The starting design was a 66-residue minibinder that laid its first and third helices against a largely helical face of its target, an HTH merR-type domain-containing protein from Bacillales.

Target sequence: MEPTFSIAEISQKSGFSYDTIRYYVKIGLLPSAKRKENGHREYGRAHLERLIFISHLKRTGMPLKEIERYMSLASTHNYENCYSVLYEHKLHIESQMAEMKTTLEVVNYKLLHFKDLMKQSGLGGD

Starting binder sequence: MSEREKEREEAKKAIIEVLSRRTGVSEEEAEALFEEYLGDRMGEMSVDFLAFYQVGLAERIEKKKQ

Predicted structure:
């Protein structure tokens, strides 16, 4: 028997706010939730699994629009193009890593210059 | 076998075909690596999440060809 969740429970388990979860339903990233007899929405395991997956993609820096594209391709079993979306994102991350490596090299060079300036500042004979 | 289990098995087969096509190894070789790295966790994952690991698995396959 599959568990069901209130909005509060699925928010806690997924880490997304109520507003974000409602927004994801609005844009079709999550399926519609069923209403209980008391009017409250009922979420299933599929909602939780999808939210957890979205959170993983977001943590990689994938823009929401690309997450939507990926999920659309997956929903139609187009795994070849899912691969392409992920590979393109990987290349973007690798580009960002190269930029960060260059930035680190600049910082290291400035730290060396700072040490040299500290040595030169000791030349108070001026 | 539940409908969810059937969906996962269909996704696994499709992903193995993508891996084989992209890396050039046989489907048997791709399946062996899939089982090695994901097999224990497959029952805990959604179909969307299984597809997520495709690039990483392809990279592991390419390294083993060396």
């Amino acid at each position: 028997m599959e568990p069901t969740f209130s909005i509060a429970e699925i928010s806690q388990k997924s880490g997304f706010s109520y507003d974000t979860i409602r927004y994801y339903v609005k844009i079709g990233l999550l399926p519609s939730a069923k209403r209980k007899e008391n009017g409250h929405r009922e979420y299933g395991r599929a909602h939780l699994e999808r939210l957890i997956f979205i959170s993983h993609l977001k943590r990689t820096g994938m823009p929401l629009k690309e997450i939507e594209r990926y999920m659309s391709l997956a929903s139609t079993h187009n795994y070849e193009n899912c691969y392409s979306v992920l590979y393109e994102h990987k290349l973007h991350i690798e580009s960002q890593m190269a930029e960060m490596k260059t930035t680190l090299e600049v910082v290291n060079y400035k730290l060396l210059h700072f040490k040299d300036l500290m040595k030169q500042s000791g030349l108070g004979g001026d | 076998m539940s409908e969810r289990e059937k969906e996962r098995e269909e996704a696994k087969k499709a992903i193995i075909e993508v891996l084989s096509r992209r890396t050039g190894v046989s489907e048997e070789e791709a399946e062996a690596l899939f089982e090695e790295y994901l097999g224990d966790r497959m029952g805990e994952m959604s179909v969307d999440f299984l597809a997520f690991y495709q690039v990483g698995l392809a990279e592991r396959i390419e390294k083993k060809k060396q």

None of these binders was made or assayed, so every structure and binding effect is a prediction.

Along binder helix 1, Ala11, Ala14, Ile15 and Val18 lay against target Tyr79. At either end of this strip were salt bridges, from binder Arg4 to target Glu49 and from binder Arg21 and Arg22 to target Glu80. Helix 3 set Phe49, Phe52 and Val55 against a mostly nonpolar target surface that included Phe53, Leu57, Tyr83 and Leu86. This design served as the first lead.

The variant D48L/V55A was predicted to be damaging. In helix 3, Asp48 had formed a salt bridge with target Arg50 and touched Phe53 and Met71, whereas leucine only grazed the target. Alanine at position 55 gave up valine's contacts with target Tyr83, Leu86 and Tyr87. The binder also shifted, taking its Phe52 away from target Phe53 and Leu57, and the loss could not be assigned to either mutation alone.

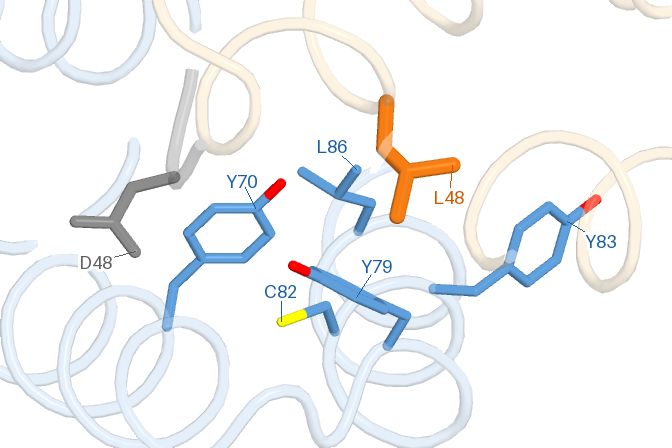
D48L near target Tyr70, Tyr79 and Leu86, with the old binder laid onto the new pose; close-ups show the old side chain in gray, the new in orange and target residues in blue. Throughout, dashed lines are the polar contacts of just the one model drawn; some don't hold up in repeat predictions, and the text doesn't count them.

With A11V/F49S, predicted binding was essentially unchanged, and the starting design remained the current lead. Valine in helix 1 met target Tyr79 as alanine had. Serine in helix 3 lost most of phenylalanine's contact with target Phe53 and His56, and a few contacts elsewhere disappeared. The structure did not explain why these losses were tolerated.

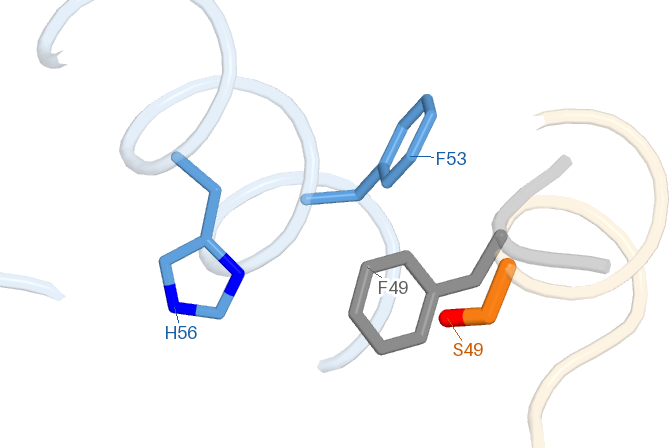
F49S beside target Phe53 and His56.

R22Y/S46Y brought a large predicted loss. The variant could not be placed reliably on the target, so only the old contacts offered clues. Binder Arg22 had paired with target Glu80, hydrogen-bonded to Ser84 and leaned on Tyr83, while Ser46, in a binder loop, scarcely reached target Glu49. Losing the arginine's interactions was a plausible cause, although a bulky ring in the loop may also have interfered.

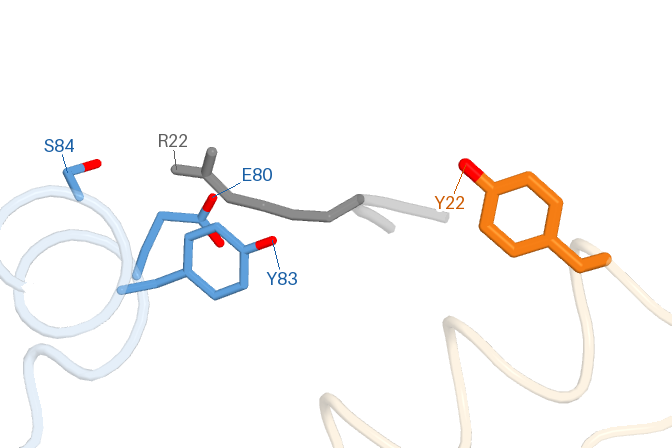
R22Y with target Glu80, Tyr83 and Ser84, the variant laid onto the earlier design's pose.

R4E/Q54A was strongly disfavored by the calculation and gave no dependable model of the complex. The first mutation turned the salt-bridge partner of target Glu49 into a like charge. The second removed a helix 3 glutamine that had hydrogen-bonded to the backbone of target Tyr79 and rested on Tyr83. Either change could have been costly.

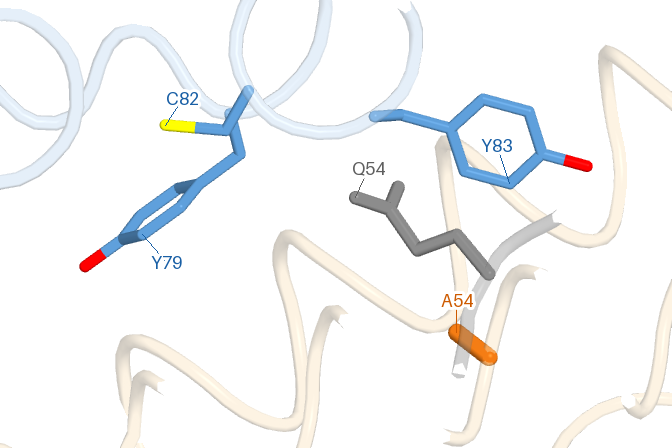
Q54A near target Tyr79, Cys82 and Tyr83.

The pair E7A/Q54V was expected to reduce affinity sharply, and the binder's position was again uncertain. Glu7 in helix 1 had made only glancing contact with target His77, which made Gln54 the stronger suspect. Neither valine nor alanine can supply glutamine's side-chain hydrogen bond, so the two variants together suggested that this bond helped to locate the binder.

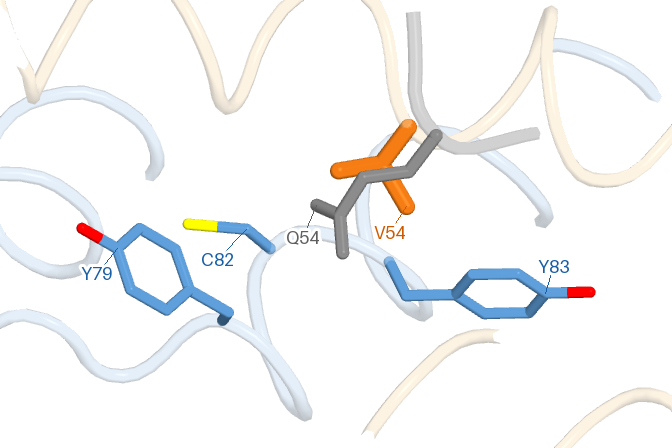
Q54V near target Tyr79, Cys82 and Tyr83.

A14K/D48F was predicted to be advantageous and became the current lead. Phenylalanine at binder position 48 gave up the salt bridge to target Arg50 but lay against that residue, Phe53, Met71 and Ala74, and the backbone hydrogen bond with target Tyr70 survived. A broad ring probably suited this largely nonpolar site better than a carboxylate, which is costly to strip of water. Lys14 in helix 1 may also have contributed, since it reached target His77 as well as Tyr79.

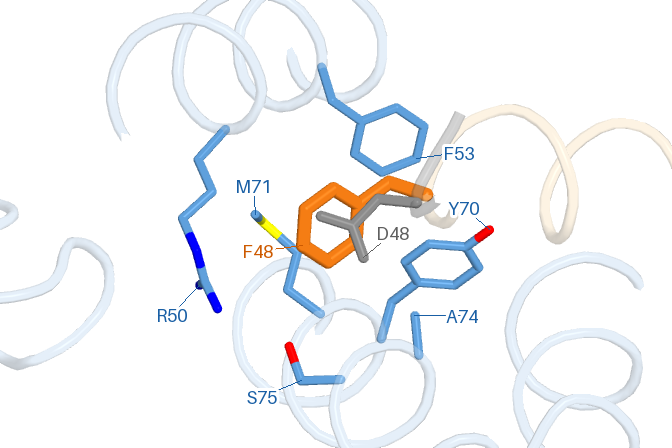
D48F among target Arg50, Phe53, Tyr70, Met71 and Ala74.

When R22E/F52Y was added, predicted binding was greatly reduced. Tyrosine in helix 3 kept phenylalanine's contacts with target Phe53, Leu57 and Leu86. Glutamate at binder position 22 still touched target Tyr83, but the salt bridge to Glu80 and the hydrogen bond to Ser84 were gone. The contacts therefore pointed to charge reversal near an acidic target residue as the likelier cause.

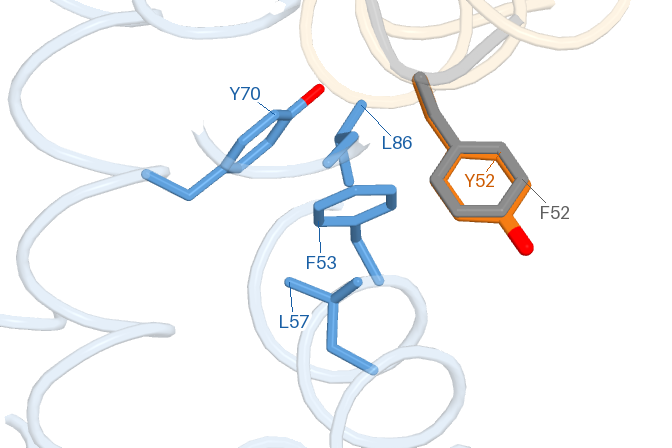
F52Y among target Phe53, Leu57, Tyr70 and Leu86.

R4Y/V47M was predicted to be severely damaging. Tyrosine at binder position 4 lay against target Arg45 and replaced the salt bridge to Glu49 with a hydrogen bond. Methionine in helix 3 skimmed target Ala74, Ser75, His77 and Tyr79 without settling against any. Binder Ala51 and Gln54 also lost packing against target Cys82 and Tyr79, respectively, so both a missing charge pair and a poorer fit of helix 3 may have mattered.

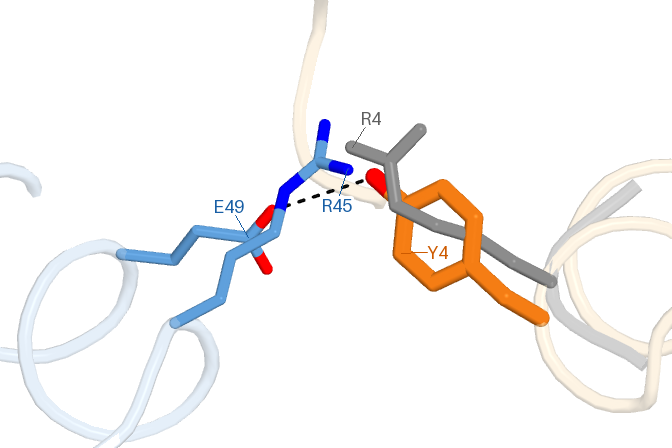
R4Y beside target Arg45 and Glu49.

F49W/F52Y gave a predicted gain, and both helix 3 mutations were carried forward. Trp49 still covered target Phe53 and His56, though no longer Ile52. Binder Tyr52 kept the old ring's contacts and added packing and a hydrogen bond with target His56. Tyrosine can thus serve a nonpolar patch with a polar edge, although its share of the gain was not isolated. Its presence here also strengthened the case that R22E had caused the earlier loss.

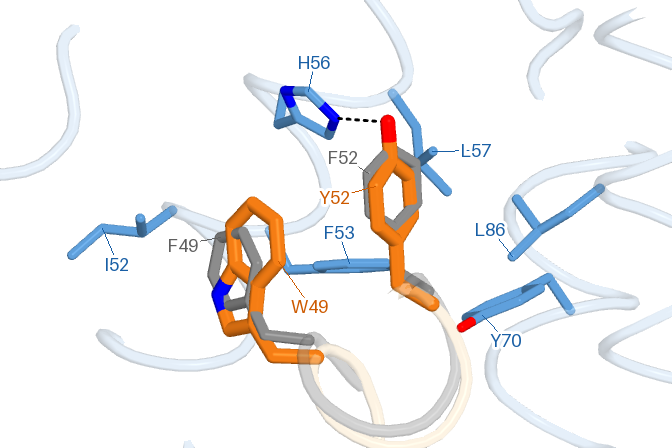
F52Y and F49W with target Ile52, Phe53, His56, Leu57 and Leu86.

For K14T/R22N, predicted binding was reduced. Both mutations shortened a helix 1 side chain and removed a positive charge. Thr14 kept contact with target Tyr79 but not His77, and binder Asn22 touched target Tyr83 without engaging Glu80 or Ser84. A neutral polar group seemed a poor substitute for arginine's reach and charge.

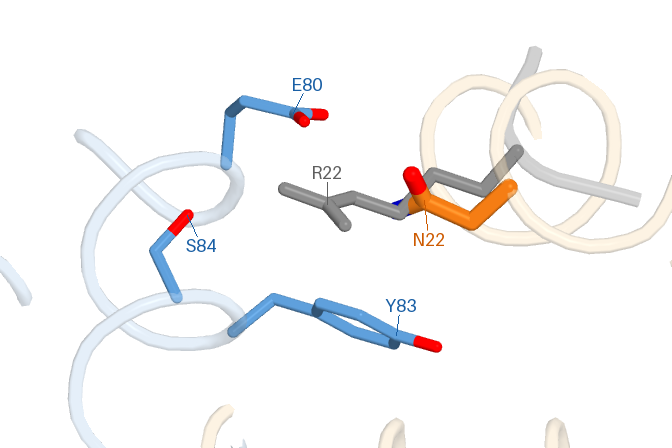
R22N near target Glu80, Tyr83 and Ser84.

R4M/Y52D was expected to weaken affinity substantially. Methionine at binder position 4 made no lasting target contact, leaving Glu49 without its partner. Binder Asp52 retained target Phe53 and the backbone hydrogen bond with Tyr70 but lost His56, Leu57 and Leu86. A short, charged side chain was probably ill suited to a site lined by leucines.

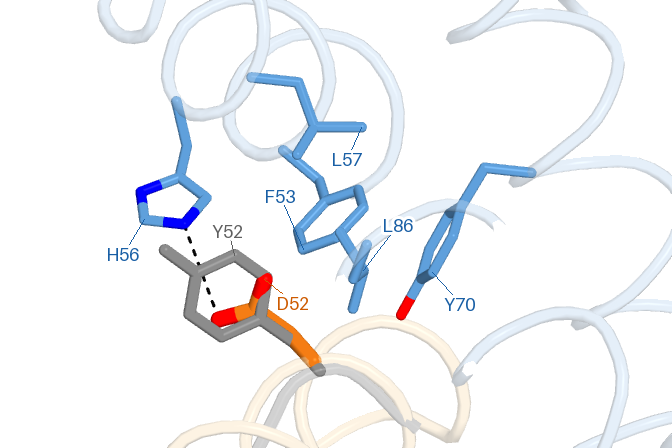
Y52D among target Phe53, His56, Leu57, Tyr70 and Leu86.

L33V/S46T was favored by the calculation and became the current lead. Threonine in the binder loop rested against target Glu49, which serine had only brushed, and binder Val55 picked up contact with target Tyr87. Position 33, in helix 2, had no persistent target contact before or after. Threonine's extra methyl group may have improved the local fit, but an indirect effect of Val33 on the binder's fold could not be excluded.

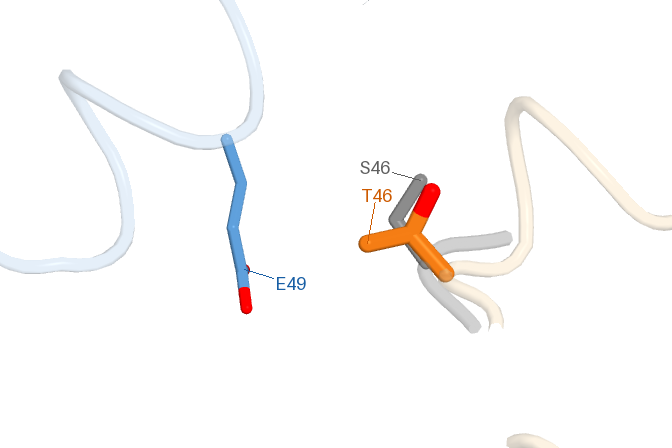
S46T beside target Glu49.

R4V/A51T led to a predicted loss. Valine abandoned arginine's contacts with target Arg45 and Glu49. Threonine in helix 3 stayed against target Tyr79 and Cys82 and gained a hydrogen bond to Tyr70, but the bond between that tyrosine and the backbone of binder Phe48 disappeared. The new hydrogen bond may simply have displaced an old one, offering nothing to offset the lost salt bridge.

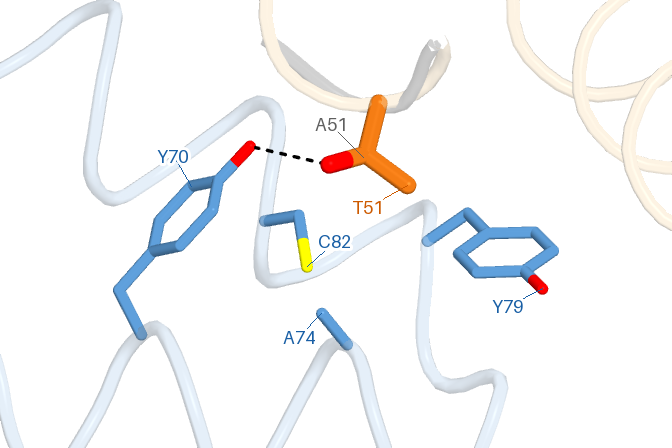
A51T among target Tyr70, Ala74, Tyr79 and Cys82.

With A11L/K14M, predicted binding fell steeply. The local contacts gave little explanation, since both new helix 1 side chains touched target Tyr79 and leucine also reached His77. Farther along the helix, however, binder Arg4 lost contact with target Arg45 and Glu49. Extra bulk at position 11 may have displaced that end of the helix, although valine had been tolerated there in an earlier background.

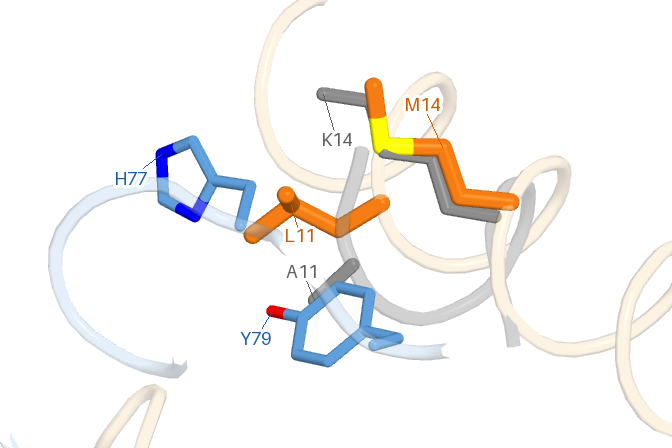
K14M and A11L beside target His77 and Tyr79.

F48Y/Y52Q was heavily disfavored in the calculation. Binder Tyr48 kept phenylalanine's packing and added hydrogen bonds to target Arg50 and Ser75. Binder Gln52 still hydrogen-bonded to target His56 and touched Leu86, but no longer lay against Phe53, His56 or Leu57. Hydrogen bonds apparently could not make up for the missing aromatic surface, though the hydroxyl at position 48 may have carried its own cost.

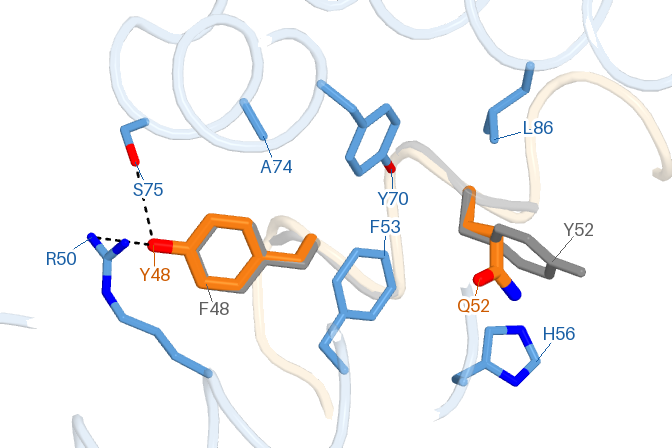
F48Y and Y52Q with target Arg50, Phe53, His56, Ser75 and Leu86.

R21H/R22S was predicted to be damaging. In helix 1, His21 had no consistent contact with the target, and Ser22 kept only its contact with target Tyr83. Both salt bridges to target Glu80 and the hydrogen bond to Ser84 were lost, again suggesting that this site suited long, positively charged side chains.

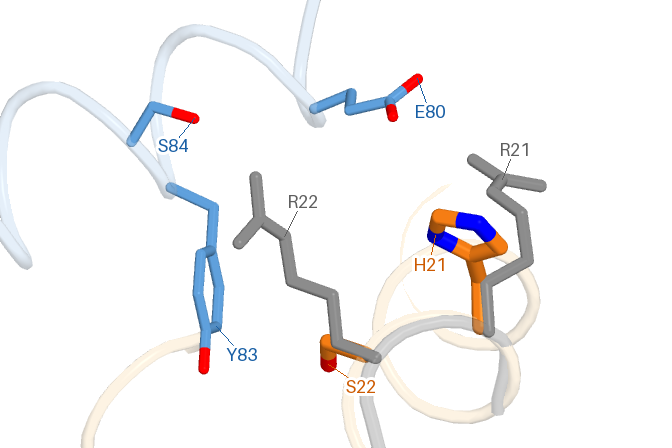
R22S and R21H near target Glu80, Tyr83 and Ser84.

The best design overall carried A14K/L33V/S46T/D48F/F49W/F52Y. Its predicted binding was greatly improved over the start, and its interface was modelled with confidence.

Final binder sequence: MSEREKEREEAKKKIIEVLSRRTGVSEEEAEAVFEEYLGDRMGEMTVFWLAYYQVGLAERIEKKKQ

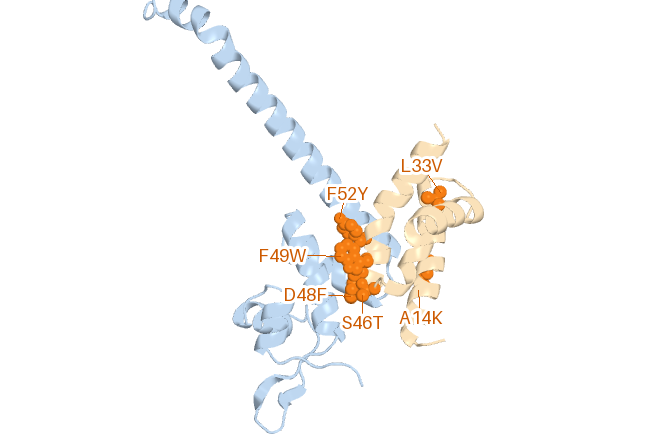
The final complex, with the target in pale blue, the binder in pale orange and side chains that differ from the start as orange spheres.

Taken together, the predictions favored an aromatic cluster on binder helix 3 around target Phe53. Binder Phe48 lay toward target Met71 and Ala74, binder Trp49 covered target His56, and binder Tyr52 combined packing on target Leu57 and Leu86 with a hydrogen bond to His56. Position 49 appeared the most forgiving of the three. Beside this cluster, the favored design kept a small Ala51, a Gln54 bonded to the backbone of target Tyr79 and a nonpolar Val55, with Thr46 in the preceding loop. On helix 1, it presented Ala11, Lys14, Ile15 and Val18 to target Tyr79, flanked by Arg4 for target Glu49 and by Arg21 and Arg22 for target Glu80.

The calculation disfavored variants that removed those arginines, replaced Gln54 with a small nonpolar residue, or exchanged the ring at position 52 for a nonaromatic polar side chain. Extra bulk from Leu11, Met47 or Thr51 also accompanied predicted losses. Because mutations came in pairs, these preferences remained inferences, best supported at binder positions 4, 22, 52 and 54, where different substitutions pointed the same way.